Designing an antibody Fv against a Microvirga cupredoxin domain-containing protein

Target sequence: MRTFTGRLTACLLATGIGGPTMAQTVSPGPSGAVTPVEIAAETINGDLRCRPPRARLPAEERLELRVVNSSERPVAFAAPKFFNASQIVESGGFTWDIAQDRFVVAPRSTVWVRLQSPVPGEYYYSCFEQGQIPTDSTSGFLIVVPAAR

Starting Fv sequence: VH: DVQLQESGPSLVKPSQTLSLTCSVTGDSITRGVWSWIRKFPGNRLEYMGYVDFDGVTNYNPSLKSRISITRDTSKNQYYLDLNSVTTEDTATYYCANITRGYWGQGTLVTVSA VL: DIVLTQSPATLSVTPGNSVSLSCRASQSISNRLHWYQQKSHESPRLLIKYASKLVSGIPSRFSGSGSGTDFTLSINSVETEDFGMYFCQQSRNLPVTFGGGTKLEIK

The two are predicted to dock like this:
């Protein structure tokens, strides 16, 4: 976020005022029009788990998918049918694979994707430690439901 | 109720390509990881490789120049090709999703002149 | 490659007695060790995952323990249906590897 505003403080003067009063941290998606959805990769008793196993989100709406890796290991996140059926607007904190099907989240990092969600359906996702085979505890579904009326 | 079923020839001549099909019912190969594993005479098991839910493969380095694993999501099938076989490739071949504990019944492939 | 060494190679037991099967890894694999049973002319059957987690549908007489390099499969009060081959398998590193197996046979 830019900063700005103003005031023109100086204004003092003669003039209107406005120093920066804001926190300088910019959230990836701080809009009331953007629905956040979070998938978290975390280590429980030495095992990587990805939560929630069934993440609900509205269909055909602008939203922000956040992937949080609280583990000490790089975590791959993959949701090929979901991303291929979505309209991806922007993203941050990672580099897409060539097909825009998956990416790696660095240890102790949060990344995000802003997109128009797809039609209703169940969309498989997997998050798994880089270099290991995905398991049930590291897989789930993005459950896209019709938007409320 | 997930079932995996191997199919293909039981006899292959040396230097040819061994080709097998795994037909999966009760689950989609667009979820999870789908493997080929073989058991040699004498009960030694070898993990050959996998294709994942996105079509990404990983092969045992011992087979990397000879192995190819592919899939057809519209048929819910995945395949093994092993090139340039020798008698040392005689084994029972299994398709499997080992993280879920699903295994096919296995198919014996004999490589013999 | 991670080598898994199973011992003993053959274990003879009278039904009703309890046994322990060993699997030793060539380097630490944390808890990423899984146990299978394979009877003659059948597919491998997953018994235990992540060293100690009993798979749904497997009798409670089976249990697993260990971490790091030393792992044990225990069968409390062996039944006649338990005879066959037992394999350990690691998933800590690619390629996935299996142990050489322990044959459990009637004494």
């Amino acid at each position: 976020m830019r900063t700005f505003t103003g005031r023109l403080t100086a204004c003092l003067l003669a003039t209107g005022i406005g120093g920066p009063t804001m926190a300088q941290t910019v959230s990836p998606g701080p809009s009331g029009a953007v629905t956040p959805v979070e998938i978290a990769a975390e280590t429980i008793n030495g095992d990587l788990r990805c939560r929630p196993p069934r993440a609900r989100l509205p269909a055909e709406e602008r939203l922000e998918l956040r992937v949080v890796n609280s583990s000490e290991r790089p975590v791959a996140f993959a949701a090929p049918k979901f991303f291929n059926a979505s309209q991806i607007v922007e993203s941050g904190g990672f580099t897409w694979d060539i097909a825009q099907d998956r990416f790696v989240v660095a240890p102790r990092s949060t990344v995000w994707v802003r997109l128009q969600s797809p039609v209703p359906g169940e969309y498989y996702y997997s998050c798994f430690e880089q270099g290991q085979i995905p398991t049930d505890s590291t897989s789930g579904f993005l459950i896209v439901v019709p938007a409320a009326r | 109720d997930v079932q995996l079923q191997e199919s293909g020839p039981s006899l292959v001549k040396p230097s040819q390509t061994l080709s097998l099909t795994c037909s999966v019912t009760g689950d989609s190969i667009t979820r999870g990881v789908w493997s080929w594993i073989r058991k040699f005479p004498g009960n030694r098991l070898e993990y050959m490789g996998y294709v994942d839910f996105d079509g990404v493969t990983n092969y045992n380095p011992s087979l990397k120049s000879r192995i190819s694993i592919t899939r057809d999501t519209s048929k819910n099938q995945y395949y093994l090709d092993l090139n340039s076989v020798t008698t040392e490739d005689t084994a029972t071949y299994y398709c499997a999703n080992i993280t879920r504990g699903y295994w096919g019944q296995g198919t014996l492939v004999t490589v013999s002149a | 490659d991670i080598v898994l060494t199973q011992s003993p190679a053959t274990l003879s037991v009278t039904p009703g007695n309890s046994v322990s099967l060993s699997c030793r890894a060539s380097q630490s694999i944390s808890n990423r060790l899984h146990w299978y049973q394979q009877k003659s002319h059948e597919s491998p059957r997953l018994l235990i995952k992540y060293a100690s987690k009993l798979v749904s549908g497997i009798p409670s007489r089976f249990s697993g323990s260990g971490s790091g390099t030393d792992f044990t499969l225990s069968i409390n009060s062996v039944e006649t249906e338990d005879f066959g081959m037992y394999f350990c398998q690691q998933s800590r590193n690619l390629p996935v590897t299996f142990g050489g197996g322990t044959k459990l046979e009637i004494k």

The site combines a largely nonpolar patch (target A78, P80, Y124, F141), a loop running from G131 to S137, and charged residues including D47, R73, K81, R102 and E129. All structures and outcomes here are computational predictions, not assay results. Numbering is sequential along each chain, and antibody residues are marked heavy or light. Each mutant is compared with the parent sequence, the best design so far.

What does heavy D54L/T99I do? Heavy D54, in CDR-H2, rests on target P80 and forms a salt bridge with R102, close to the acidic D97 and D101. Heavy T99, in CDR-H3, lies against target T135. The mutant ranks far lower, with no reliable binding pose. Leucine cannot keep the salt bridge and isoleucine lacks threonine's hydroxyl, so either could be responsible.

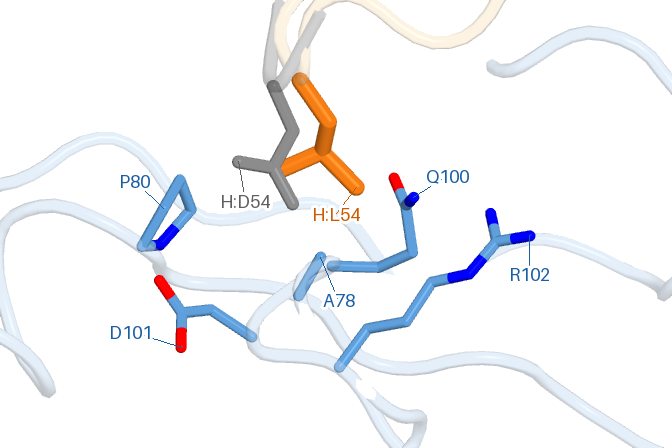
Heavy D54L near target P80, D101 and R102, with the old side chain gray, the new one orange and target residues blue. Here and below, any dashes link polar atoms that lie close in one sampled model; some don't hold up in repeat predictions, and the text doesn't count them.

How does heavy T30I/I98F fare? Heavy T30, in CDR-H1, leans on target K81, and heavy I98, in CDR-H3, grazes target I133. The modelled interface deteriorates sharply, leaving no trustworthy pose to inspect. Losing a hydroxyl beside the lysine may matter, or the phenyl ring may not fit.

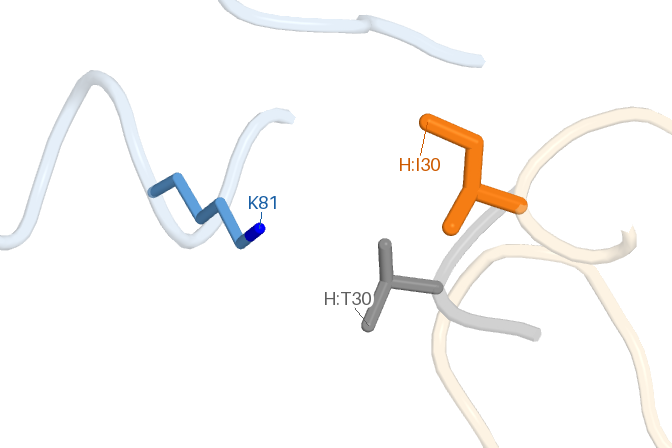
Heavy T30I beside target K81.

What about heavy R31I/G32Y in CDR-H1? Heavy R31 lies against target Y124 and F141, while the backbone of heavy G32 hydrogen-bonds to Y124. This mutant ranks higher and becomes the parent sequence. Both new side chains pack against target Y124, although the F141 contact and backbone bond drop out of this model. Light R32 also gains a salt bridge to target D47. An aromatic patch plausibly prefers these partners to a charge and a bare backbone.

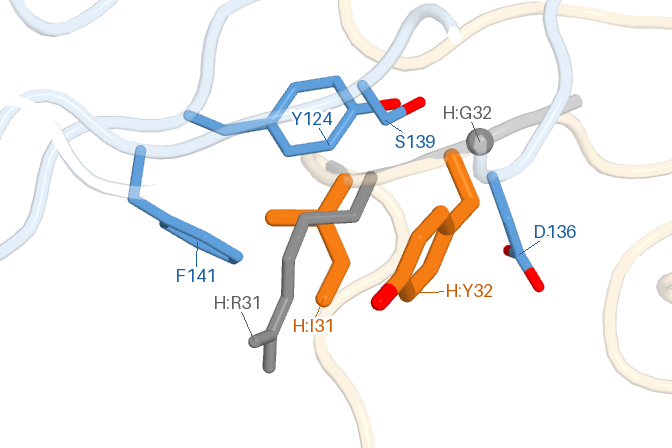
Heavy R31I/G32Y with target Y124, D136, S139 and F141.

What follows from light S30K/R32S in CDR-L1? Light S30 only brushes target D47, while light R32 forms the salt bridge to it. The pair is predicted to be harmless but no better, and the parent stays. Light K30 skims target G46, and light S32 has no lasting contact. The bridge may be dispensable, or the added lysine may offset the lost charge.

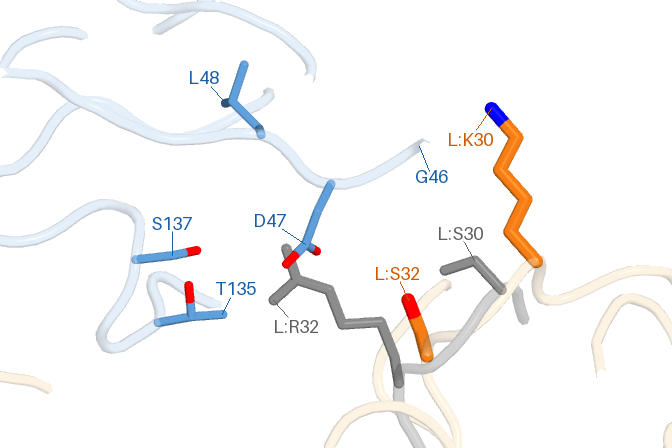
Light S30K/R32S near target G46, D47 and T135.

How does heavy D54E with light L94T compare? Heavy D54 touches target P80 and R102, pairing with the latter's charge, and light L94, in CDR-L3, covers target G131, Q132 and I133. The mutant ranks lower. Glutamate keeps the salt bridge, but heavy V56 loses contact with target R102. Light T94 trades its packing for a hydrogen bond to the target G131 backbone. The longer acid may fit less well, or the bond may not repay the lost packing.

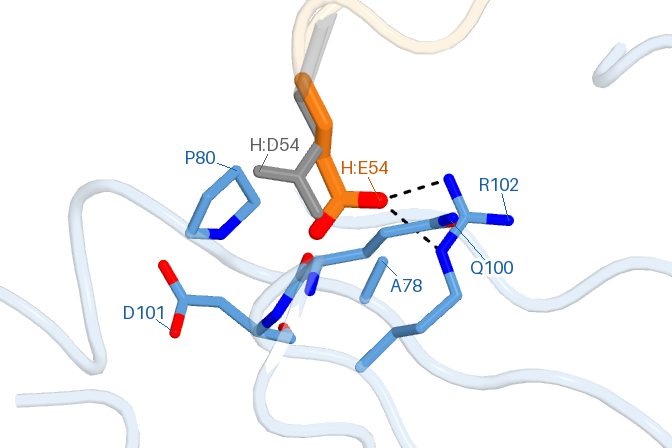
Heavy D54E near target P80, D101 and R102.

What is the effect of heavy T30S/Y32F? Heavy T30 both packs on and hydrogen-bonds to target K81, and heavy Y32 sits against target Y124. The ranking is about the same, so the parent is kept. Heavy S30 makes only glancing contacts, while heavy F32 bonds to target Y124 through its backbone and heavy I31 reaches target F141. Neither the threonine methyl nor the tyrosine hydroxyl appears essential.

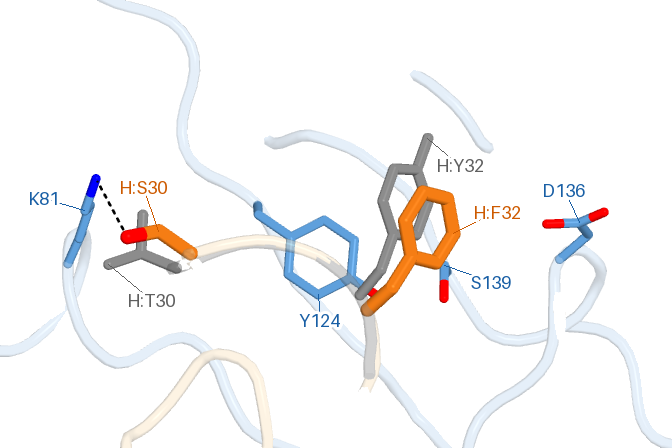
Heavy T30S/Y32F with target K81, Y124 and S139.

And light S30R/V96L? Light S30 is at the fringe of target D47, and light V96, in CDR-L3, hardly reaches target I133. The modelled interface improves, and both mutations are carried forward. Light L96 now packs on target I133, as does heavy T99, while heavy I98 loses that contact. Light R30 lands near target R73, an unfavorable charge pairing. The longer leucine is the more natural explanation, though it is not tested alone.

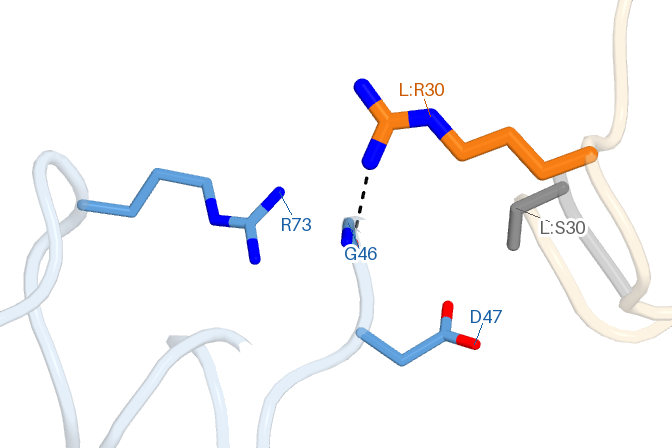
Light S30R near target G46, D47 and R73.

What happens with heavy Y50R and light R30W? Heavy Y50, in CDR-H2, packs against target I133, and light R30 sits near the like charge of target R73. This mutant ranks much lower and yields no dependable pose. Putting a charge against isoleucine is a likely cost, but the bulky tryptophan could also interfere.

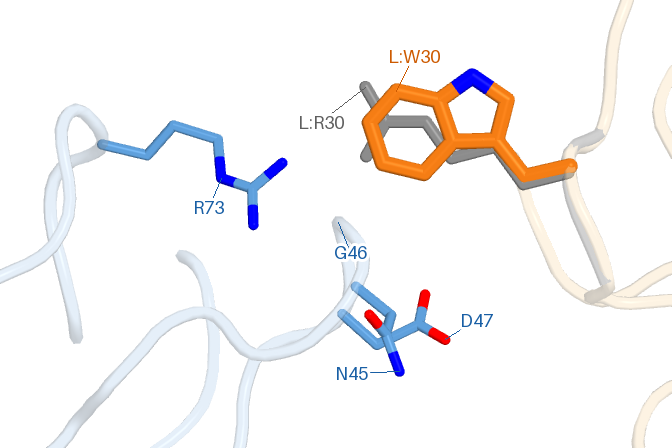
Light R30W, laid onto the parent's pose, with target N45, G46, D47 and R73.

Where does heavy D52T with light L94M lead? Heavy D52, in CDR-H2, forms a salt bridge with target R102, and light L94 rests on target Q132. The combination is expected to hurt. Both replacements make only faint contact, and light R92 loses its backbone bond to target Q132. Removing an acid from the arginine and loosening the loop contacts could each contribute.

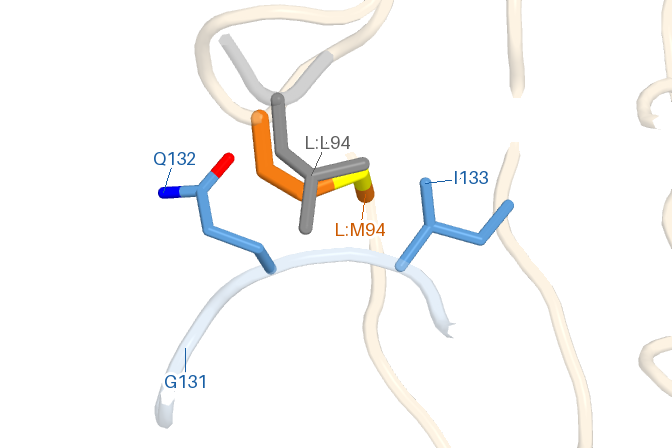
Light L94M beside target G131, Q132 and I133.

How does heavy Y32I/D54Q perform? Heavy Y32 packs on target Y124 and bonds to it through the backbone, while heavy D54 touches target P80 and pairs with R102. The prediction is strongly unfavorable. Heavy I32 keeps the backbone bond but packs on target T135 instead. Heavy Q54 hydrogen-bonds to target R102 and the backbones of Q100 and D101. These bonds apparently cannot make up for losing the charge, the ring, or both.

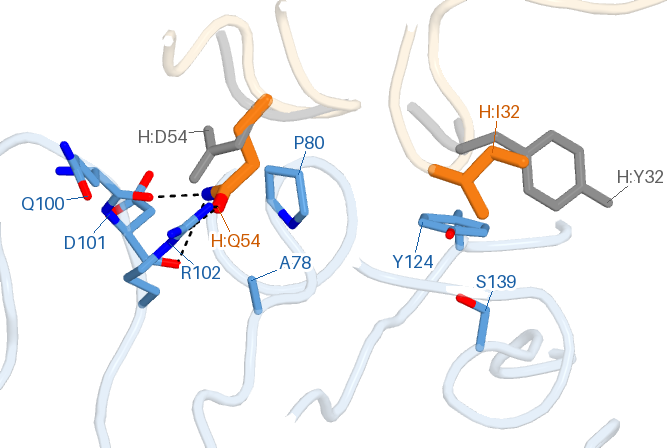
Heavy Y32I/D54Q with target P80, Q100, D101, R102 and Y124.

What comes of light N31T/S91D? Light N31, in CDR-L1, hydrogen-bonds to target D47, and light S91, in CDR-L3, has no persistent target contact. The pair is predicted to be helpful and joins the parent sequence. Light T31 keeps the bond, and light D91 just reaches target Q132, I133 and T135. New hydrogen bonds link light Y50 to target D136 and light R92 to target Q132, so the benefit may be indirect.

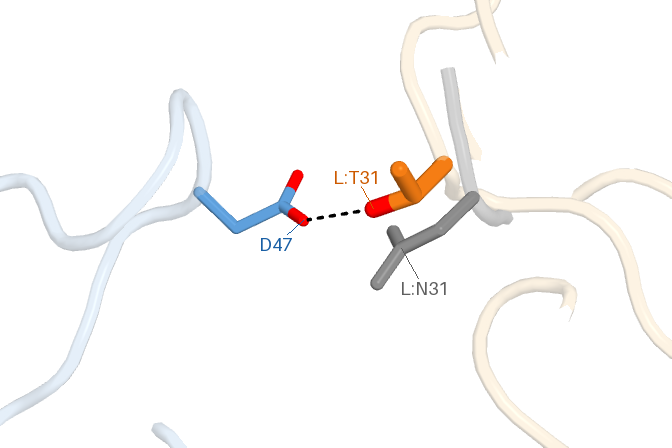
Light N31T beside target D47.

What if heavy T99A accompanies the reversion light D91S? Heavy T99 packs on target I133 and T135, both of which light D91 brushes. The result ranks lower. Heavy A99 merely grazes target D136, light S91 stays peripheral, and heavy Y32 loses its backbone bond to target Y124. Alanine is probably too small to pack here, though removing the aspartate may also count.

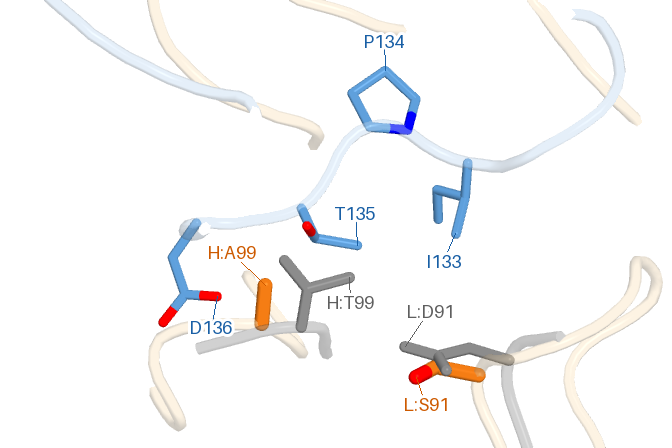
Heavy T99A and light D91S with target I133, P134, T135 and D136.

What does heavy Y32Q/D54F bring? Heavy Y32 lies on target Y124 and S139, with its backbone bond to Y124, and heavy D54 holds its place by target P80 and R102. The modelled interface deteriorates badly. Heavy Q32 keeps only the Y124 packing. Heavy F54 spreads over target A78, P80, D101 and R102 but cannot form the salt bridge. Broader contact seems a poor trade for the acid, although the ring at heavy 32 is lost too.

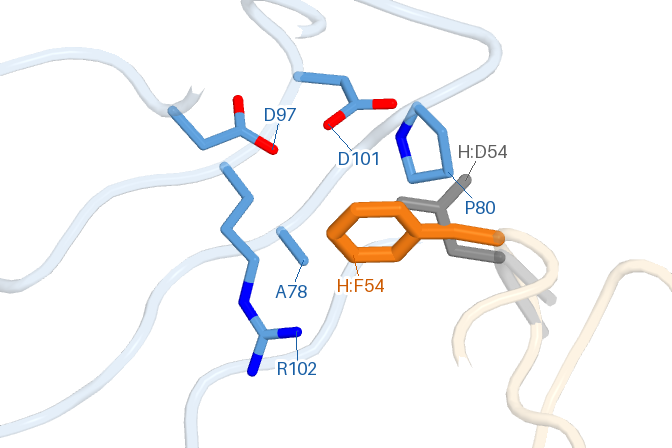
Heavy D54F near target A78, P80, D101 and R102.

How does heavy T99S with light L94E turn out? Heavy T99 spans target I133 and T135, and light L94 sits on target Q132. These mutations are predicted to be harmful. Heavy S99 retains only the T135 contact, light E94 skims the loop, and light R92 loses a hydrogen bond to target Q132. Both changes remove nonpolar surface, which may explain the decline.

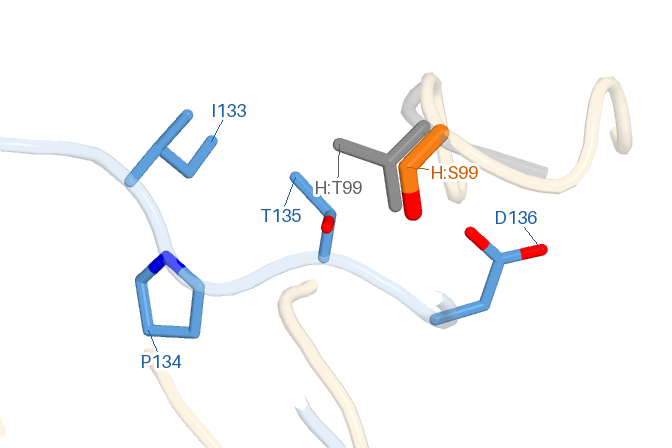
Heavy T99S with target I133, P134, T135 and D136.

The best design carries heavy R31I/G32Y and light S30R/N31T/S91D/V96L. It ranks far higher than the starting Fv, and its interface is predicted with confidence.

Final Fv sequence: VH: DVQLQESGPSLVKPSQTLSLTCSVTGDSITIYVWSWIRKFPGNRLEYMGYVDFDGVTNYNPSLKSRISITRDTSKNQYYLDLNSVTTEDTATYYCANITRGYWGQGTLVTVSA VL: DIVLTQSPATLSVTPGNSVSLSCRASQSIRTRLHWYQQKSHESPRLLIKYASKLVSGIPSRFSGSGSGTDFTLSINSVETEDFGMYFCQQDRNLPLTFGGGTKLEIK

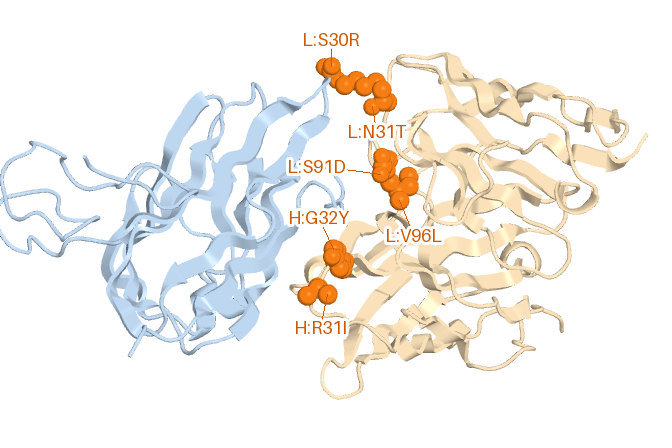
The final complex, with the target pale blue, the Fv pale orange and side chains that differ from the start as orange spheres.

The predictions favor nonpolar and aromatic cover for the patch around target Y124: isoleucine at heavy 31, tyrosine or phenylalanine at heavy 32, and the retained heavy F53. Target I133 is enclosed by heavy V33, Y50 and T99 and light L96. Target R102 appears to want aspartates at heavy 52 and 54, despite nearby D101, and target K81 suits a small hydroxyl residue at heavy 30. At the polar rim, light T31 bonds to target D47, light K49 and Y50 to D136, and light R92 to E129 and Q132, while light L94 packs on Q132.

The models argue against replacing either aspartate, putting a charge at heavy 50, dropping the ring at heavy 32, or changing heavy T99 or light L94. Since every mutant carries a pair of mutations, these preferences are inferences, best supported at heavy 54, heavy 99 and light 94, where every replacement tried belongs to a lower-ranking mutant.